Target: TerB family tellurite resistance protein, from Flavobacteriia

Target sequence: MKDYKTNWTKDEFKAYLLIYCANADFDESKEEKTFIKSHTTIENFDDIQREFDEDSDFTSIQKIQWSLNNHGYTESETEVLLQDIKDLFVSDHHYTLLERNIYTVLKRLFKS

Starting minibinder: PSEEELKKAYKERFEEAKTFLKMYLEAGFSEEEAKKHLRRAVIISAYPSQIEDILNDVYREVLN

The predicted pose of the binder on its target:
Amino acid sequence: MKDYKTNWTKDEFKAYLLIYCANADFDESKEEKTFIKSHTTIENFDDIQREFDEDSDFTSIQKIQWSLNNHGYTESETEVLLQDIKDLFVSDHHYTLLERNIYTVLKRLFKS
Amino acid sequence: PSEEELKKAYKERFEEAKTFLKMYLEAGFSEEEAKKHLRRAVIISAYPSQIEDILNDVYREVLN
Repeated sequence: MKDYKTNWTKDEFKAYLLIYCANADFDESKEEKTFIKSHTTIENFDDIQREFDEDSDFTSIQKIQWSLNNHGYTESETEVLLQDIKDLFVSDHHYTLLERNIYTVLKRLFKS
Repeated sequence: PSEEELKKAYKERFEEAKTFLKMYLEAGFSEEEAKKHLRRAVIISAYPSQIEDILNDVYREVLN
């Protein structure tokens, strides 16, 4: 069985999660990168981006799920993460069908 | 999870996935693009053991 454990700090996890969301349509924009950098306090953004680029969708979600459990996010902390994701999705003035559907299923994952 | 939880989850994720696929096709995505986007949504939402079965069942029902 594959091990999807991560060694991310909370800020690295947040950066990874937002990068994952920014690629909902497989095209991460400059505006989205700026948003992510301004909403995280990490010095290794390029390393996190590179890790994401190498991961499959399945691997990414497994890592995200493991990290959510490992960091012990409270209900209020998950609400903040979800709001950041929604703000990211609207950052280019669009909240597309794809992004709405992804947000819906991510919301369910975070509440599980 | 119990057998009953797995059965319920399968039905719910299958119905949601059918809805998503139909929405993508109606919006003008090609089948190839629609499948790619659907796979991402199902990976997020379904138990890992059920992902491929859900996708194949949805493809069979919606795409023939």

All structures and binding outcomes here are computed, and none has been checked by experiment.

## Candidate 1

Problem: The binder's Tyr24 touches the target's Leu97 and Leu98 and hydrogen-bonds to Asn101. Its Arg40 lies against target Tyr20, Phe26 and Ile102, bonds to the Asn23 backbone and forms a salt bridge with Asp57. True or false: Tyr24Ser + Arg40Met strengthens predicted binding.

Solution: False; predicted binding gets much weaker, and no reliable complex emerges. Serine probably cannot reach the leucines, and methionine offers neither arginine's charge nor its hydrogen-bond donors. The starting design remains the running best.

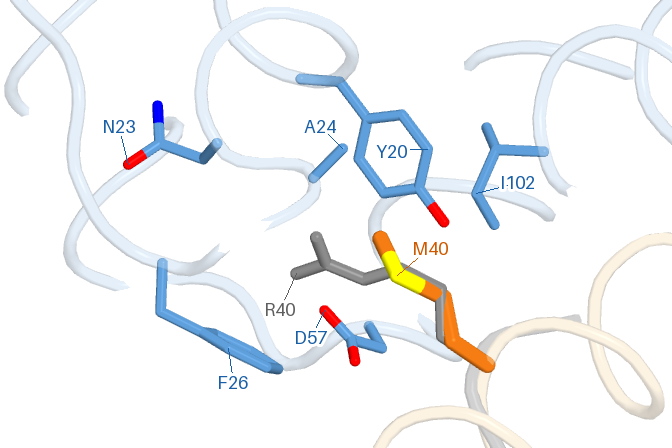
Arg40Met, overlaid on the earlier pose near target Tyr20, Asn23, Phe26 and Asp57, with the old side chain gray, the new one orange and target residues blue. Each close-up shows one of several predicted models, with close polar atoms joined by dashes; the text goes by what most predictions agree on, which may be fewer bonds.

## Candidate 2

Problem: Binder Ile44, on helix 2, nestles among target Tyr20, Ile61, Ile102, Val105, Leu106 and Leu109, while Ile51, on helix 3, grazes Phe58. Does Ile44Tyr + Ile51Leu hurt predicted binding?

Solution: Yes, badly, and the pair is dropped. The binder's placement becomes uncertain. A long, polar-tipped tyrosine may not fit this hydrophobic pocket, though the milder change at 51 could contribute.

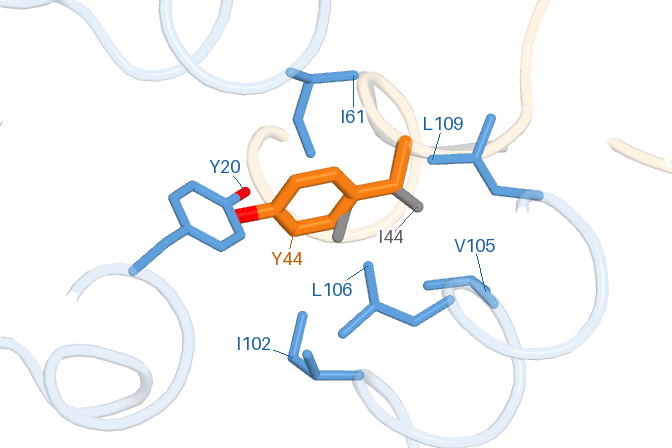
Ile44Tyr, overlaid on the earlier pose among target Tyr20, Ile61, Val105 and Leu106.

## Candidate 3

Problem: On binder helix 1, Met23 touches target Leu97, and Tyr24 meets Leu97, Leu98 and Asn101. On helix 2, Ala41 just reaches target Ile102 and Val105. Could Met23Glu + Tyr24Phe + Ala41Leu weaken the modelled interaction?

Solution: Unlikely; it should strengthen it, and this becomes the running best. Glu23 still touches Leu97, and Phe24 keeps both leucines but gives up the Asn101 hydrogen bond. Leu41 now rests on Asn101 and Ile102, the latter no longer touched by binder Arg40 or Ile44. Leucine plausibly fills space that alanine leaves empty, but no mutation can be credited alone.

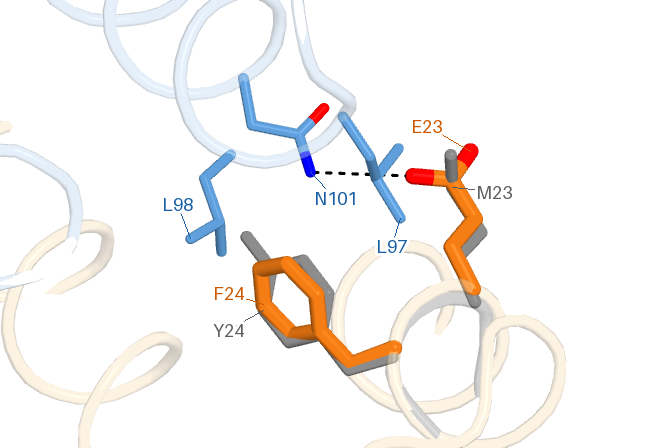
Tyr24Phe and Met23Glu beside target Leu97, Leu98 and Asn101.

## Candidate 4

Problem: Binder Phe20 covers target Asn101 and Val105, Leu41 meets Asn101 and Ile102, and Pro48, on helix 3, sits against Phe58. Might you tell me whether Phe20His + Leu41Tyr + Pro48Thr makes a weaker predicted binder?

Solution: Yes, a far weaker one, with no dependable pose, so it is discarded. All three mutations add polar groups against largely hydrophobic surface, and tyrosine may also crowd position 41.

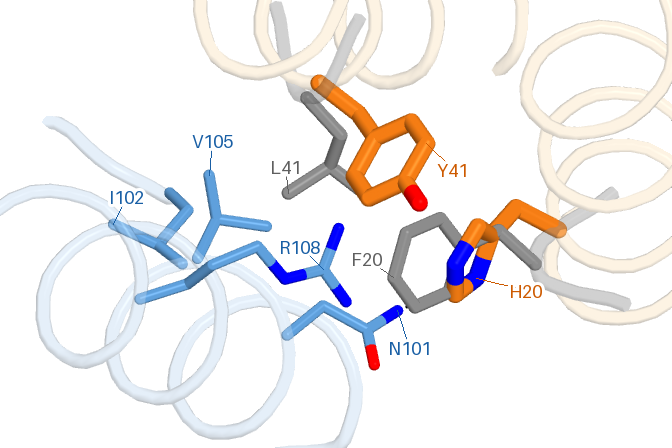
Leu41Tyr and Phe20His near target Asn101, Ile102 and Val105.

## Candidate 5

Problem: The binder's loop residue Phe29 touches target Leu98, and its Ile51 now rests on Phe58. True or false: Phe29Ile + Ile51Tyr would outperform the running best in predicted binding.

Solution: False, it would underperform and is not kept. Both new side chains retain their target partners, so the contacts do not explain the decline.

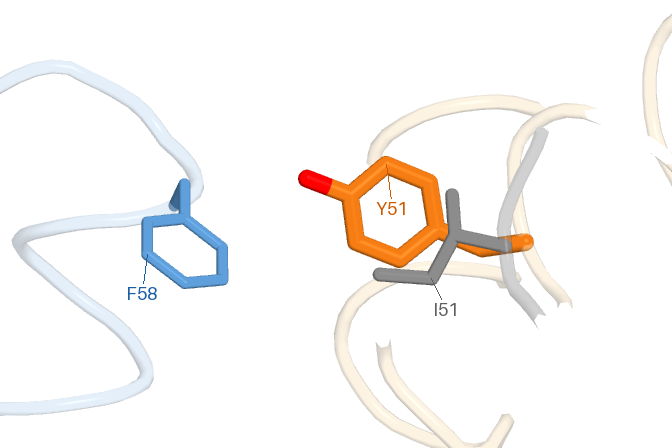
Ile51Tyr beside target Phe58.

## Candidate 6

Problem: Binder Phe24 lies on target Leu97 and Leu98, and His37, on helix 2, touches Phe26 and Leu98. True or false: Phe24Trp + His37Trp strengthens predicted binding.

Solution: False; it is computed to weaken greatly, and the running best stands. Trp24 keeps both leucines, while Trp37 keeps Leu98 and trades Phe26 for target Ala24 and Asp25. Binder residues 23, 29 and 45 lose their packing, suggesting that the bulky rings displace their neighbours.

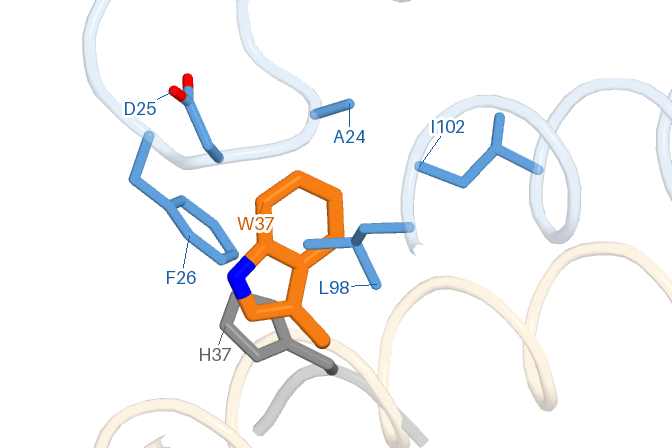
His37Trp near target Ala24, Asp25, Phe26 and Leu98.

## Candidate 7

Problem: Binder Phe20 covers target Asn101 and Val105, and Phe24, one helical turn along, covers Leu97 and Leu98. Does Phe20Asn + Phe24Lys hurt predicted binding?

Solution: Yes, severely, so neither is kept. Binder Asn20 only brushes Asn101, while Lys24 touches Leu98 and hydrogen-bonds to Asn101. That bond and some new packing by binder Arg40 and Ile44 apparently cannot replace two rings covering nonpolar surface.

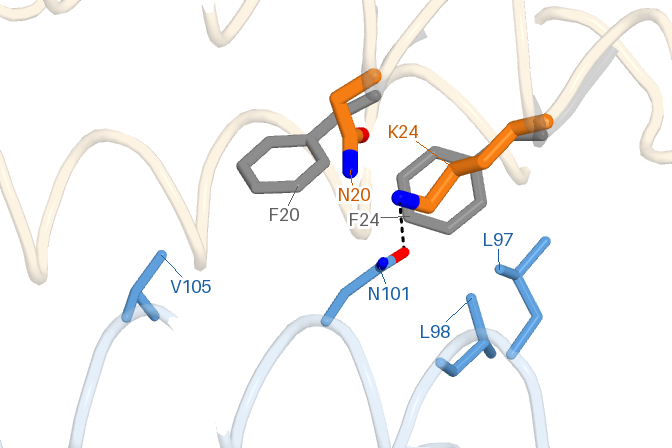
Phe24Lys and Phe20Asn facing target Leu97, Leu98, Asn101 and Val105.

## Candidate 8

Problem: Binder Glu23 touches target Leu97, and Pro48 meets target Phe58. Could Glu23Tyr + Pro48Phe weaken the modelled interaction?

Solution: Yes, it likely weakens it greatly, and the pair is set aside. No trustworthy pose results. The rings may be too large, or proline may be needed to shape the start of helix 3, as both candidates replacing it fare poorly.

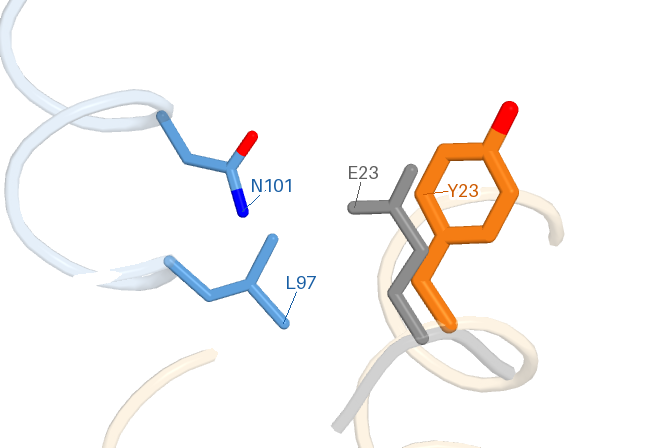
Glu23Tyr near target Leu97 and Asn101.

## Candidate 9

Problem: Binder Phe24 touches target Leu97 and Leu98, Ser45 meets Val105, and Ile51 rests on Phe58. I wonder whether Phe24Leu + Ser45Met + Ile51Glu makes a weaker predicted binder.

Solution: Not weaker, just about equivalent, so the running best is unchanged. Leu24 keeps only Leu97, Met45 lies on Val105, Glu51 hardly reaches Phe58, and binder Arg40 regains Ile102. These positions seem to allow some variation, though gains and losses may cancel.

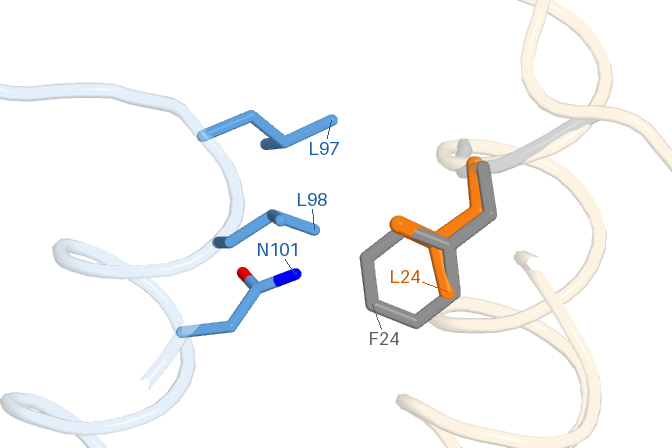
Phe24Leu beside target Leu97, Leu98 and Asn101.

## Candidate 10

Problem: Binder Phe24 and Phe29 both touch target Leu98, with Phe24 also on Leu97, and Ser45 sits against Val105. True or false: Phe24Leu + Phe29Met + Ser45Asp would outperform the running best in predicted binding.

Solution: False, it would fall far behind, with no credible pose, and is dropped. Since Leu24 is tolerated in candidate 9, suspicion falls on placing aspartate's charge against Val105, or on removing both rings from Leu98 at once.

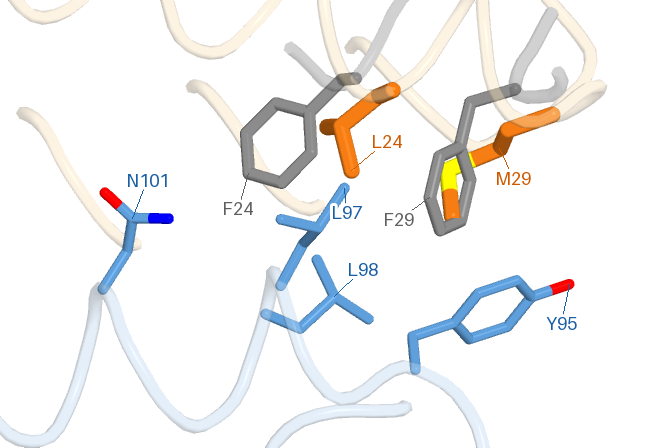
Phe24Leu and Phe29Met near target Tyr95, Leu97 and Leu98.

## Candidate 11

Problem: Binder Phe29 touches target Leu98, while Tyr47, in the loop before helix 3, has no consistent target partner. True or false: Phe29Val + Tyr47Pro strengthens predicted binding.

Solution: True, predicted binding improves, giving a new running best. Neither new residue holds a steady contact, and binder His37 leaves target Phe26. However, binder Arg40 gains packing on target Ala24 and Ile102, plus a hydrogen bond to the Ala24 backbone. The benefit may be indirect, with altered loops seating helix 2 better.

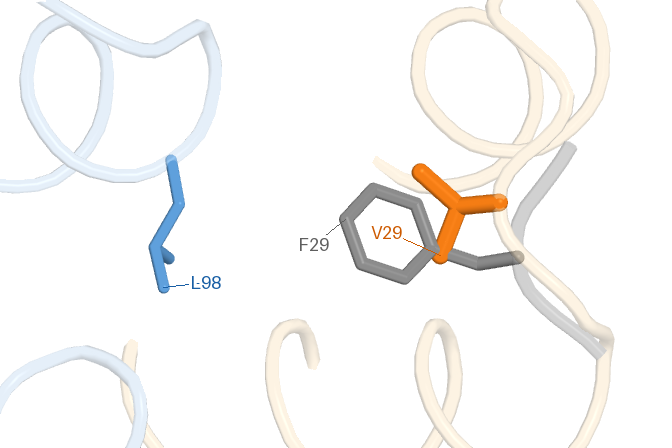
Phe29Val near target Leu98.

## Candidate 12

Problem: Binder Phe24 lies on target Leu97 and Leu98, and Lys36, on helix 2, lies against Phe26. Does Phe24Trp + Lys36Trp hurt predicted binding?

Solution: Yes, greatly, and it is not adopted. Trp24 adds target Asn101, Trp36 adds Asn23 and Ala24, and binder Glu33 and His37 gain contacts too. Yet binder Arg40 loses its hold on Ala24, and Glu23 loses a hydrogen bond it has been making to Asn101. The extra bulk seems to disturb more useful interactions than it creates.

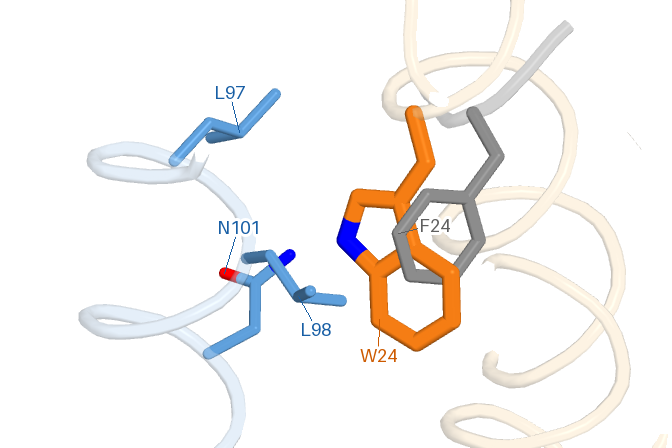
Phe24Trp against target Leu97, Leu98 and Asn101.

## Candidate 13

Problem: Binder Glu16, on helix 1, forms a salt bridge with target Arg108, and Lys36 touches target Phe26. Could Glu16Ile + Lys36Gln weaken the modelled interaction?

Solution: Yes, it likely does, so the running best stays. Gln36 keeps Phe26, but Ile16 scarcely reaches Arg108. The lost salt bridge is the probable cost, even though binder Arg13 no longer sits near the like-charged Arg108.

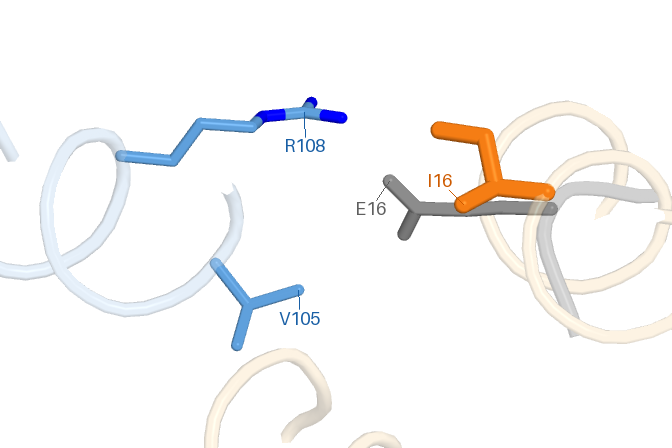
Glu16Ile near target Val105 and Arg108.

## Candidate 14

Problem: Binder Phe24 covers target Leu97 and Leu98. Binder Arg40 touches target Tyr20, Ala24, Phe26 and Ile102, bonds to the backbone of Asn23 and Ala24, and pairs with Asp57. Would you tell me whether Phe24Trp + Arg40Thr makes a weaker predicted binder?

Solution: Yes, much weaker, and it is discarded. Trp24 keeps the leucines, but Thr40 merely grazes Tyr20, presumably too short and lacking the charge to replace arginine. Tryptophan may share the blame, since every candidate carrying Trp24 drops sharply.

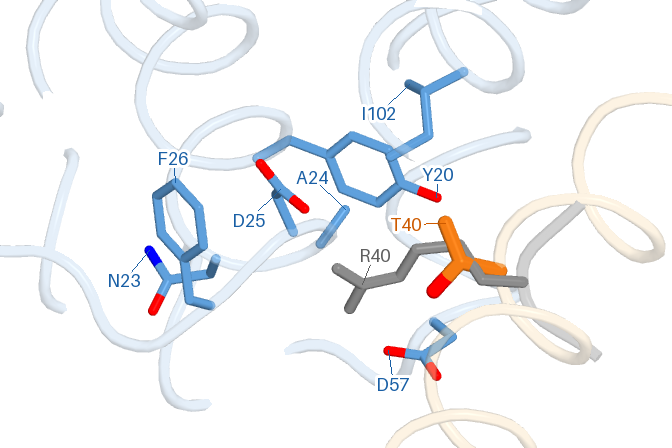
Arg40Thr near target Tyr20, Asn23, Ala24, Phe26 and Asp57.

## Candidate 15

Problem: Binder Phe24 meets target Leu97 and Leu98, and Ile43, on helix 2, touches Asp57, Phe58 and Ile61. True or false: Phe24Tyr + Ile43Met would outperform the running best in predicted binding.

Solution: False, it would underperform and is not carried forward. Tyr24 restores its hydrogen bond to Asn101 and Met43 keeps all three partners, but binder Ile51 loses Phe58. Flexible methionine may fit less snugly than branched isoleucine, though the contacts leave the cause unclear.

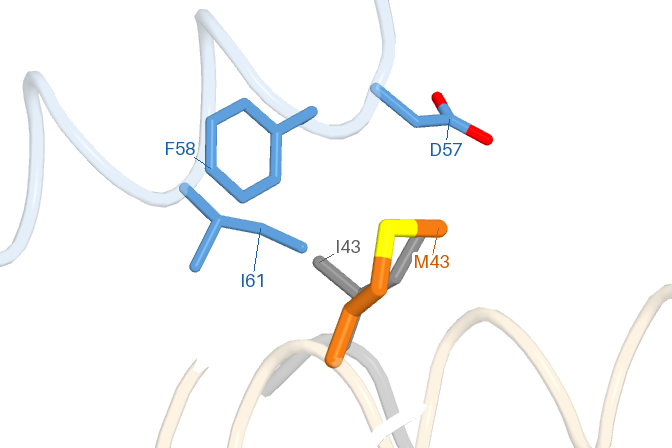
Ile43Met beside target Asp57, Phe58 and Ile61.

## Candidate 16

Problem: On binder helix 1, Glu23 hydrogen-bonds to target Asn101, and Ala27 only skims Leu97. True or false: Glu23Asp + Ala27Glu strengthens predicted binding.

Solution: True, the modelled binding improves, and this becomes the running best. Asp23 gives up the hydrogen bond and just brushes Leu97, while Glu27 now lies against that leucine. Glutamate's nonpolar stem may cover Leu97 with its charge left in solvent, though the two mutations are not tested separately.

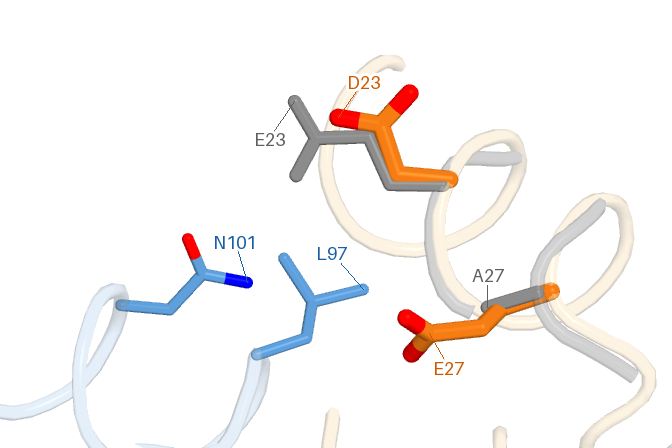
Glu23Asp and Ala27Glu near target Leu97 and Asn101.

## Candidate 17

Problem: Binder Arg13, on helix 1, sits near the similarly positive target Arg108, and Glu27 rests on Leu97. Does Arg13Phe + Glu27Asp hurt predicted binding?

Solution: Yes, it hurts, and the pair is dropped. Phe13 removes the like-charge pairing but finds no steady target contact, and Asp27 still touches Leu97. Shorter aspartate may bring its charge too close to the leucine, but the contacts do not settle this.

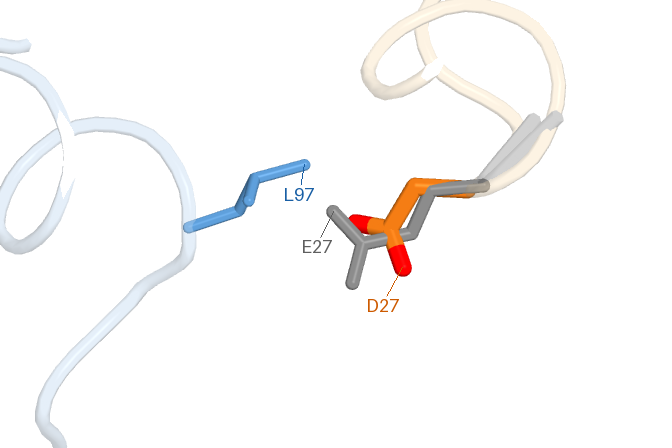
Glu27Asp beside target Leu97.

## What this target wants

The best design is candidate 16, with a confident modelled interface and far better predicted binding than the start. It carries Met23Asp + Tyr24Phe + Ala27Glu + Phe29Val + Ala41Leu + Tyr47Pro.

Final sequence: PSEEELKKAYKERFEEAKTFLKDFLEEGVSEEEAKKHLRRLVIISAPPSQIEDILNDVYREVLN

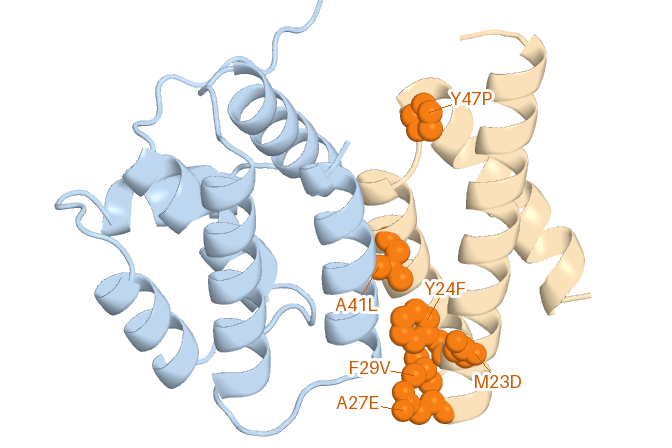
The final complex, with the target pale blue, the binder pale orange and side chains that differ from the start as orange spheres.

The predictions favor a hydrophobic face on binder helix 2, with medium-sized aliphatic side chains: Leu41 on target Ile102, Ile43 on Phe58 and Ile61, and Ile44 among Tyr20, Ile61, Val105 and Leu106. Alongside, they favor binder Phe20 over target Val105, Phe24 over the two leucines, Glu27 on Leu97 and Pro48 against Phe58. Two charges complete the interface: binder Arg40, reaching target Asp57 and the backbone of Asn23 and Ala24, and binder Glu16, paired with Arg108. The binder's Val29 and Pro47 are favored together without steady target contact.

Because mutations come in groups, individual verdicts remain inferences. The predictions argue against replacing binder Arg40 or Glu16, against tryptophan at binder positions 24, 36 and 37, against tyrosine at 41 or 44, and against polar groups at 20 or a negative charge at 45, where the binder faces target Val105.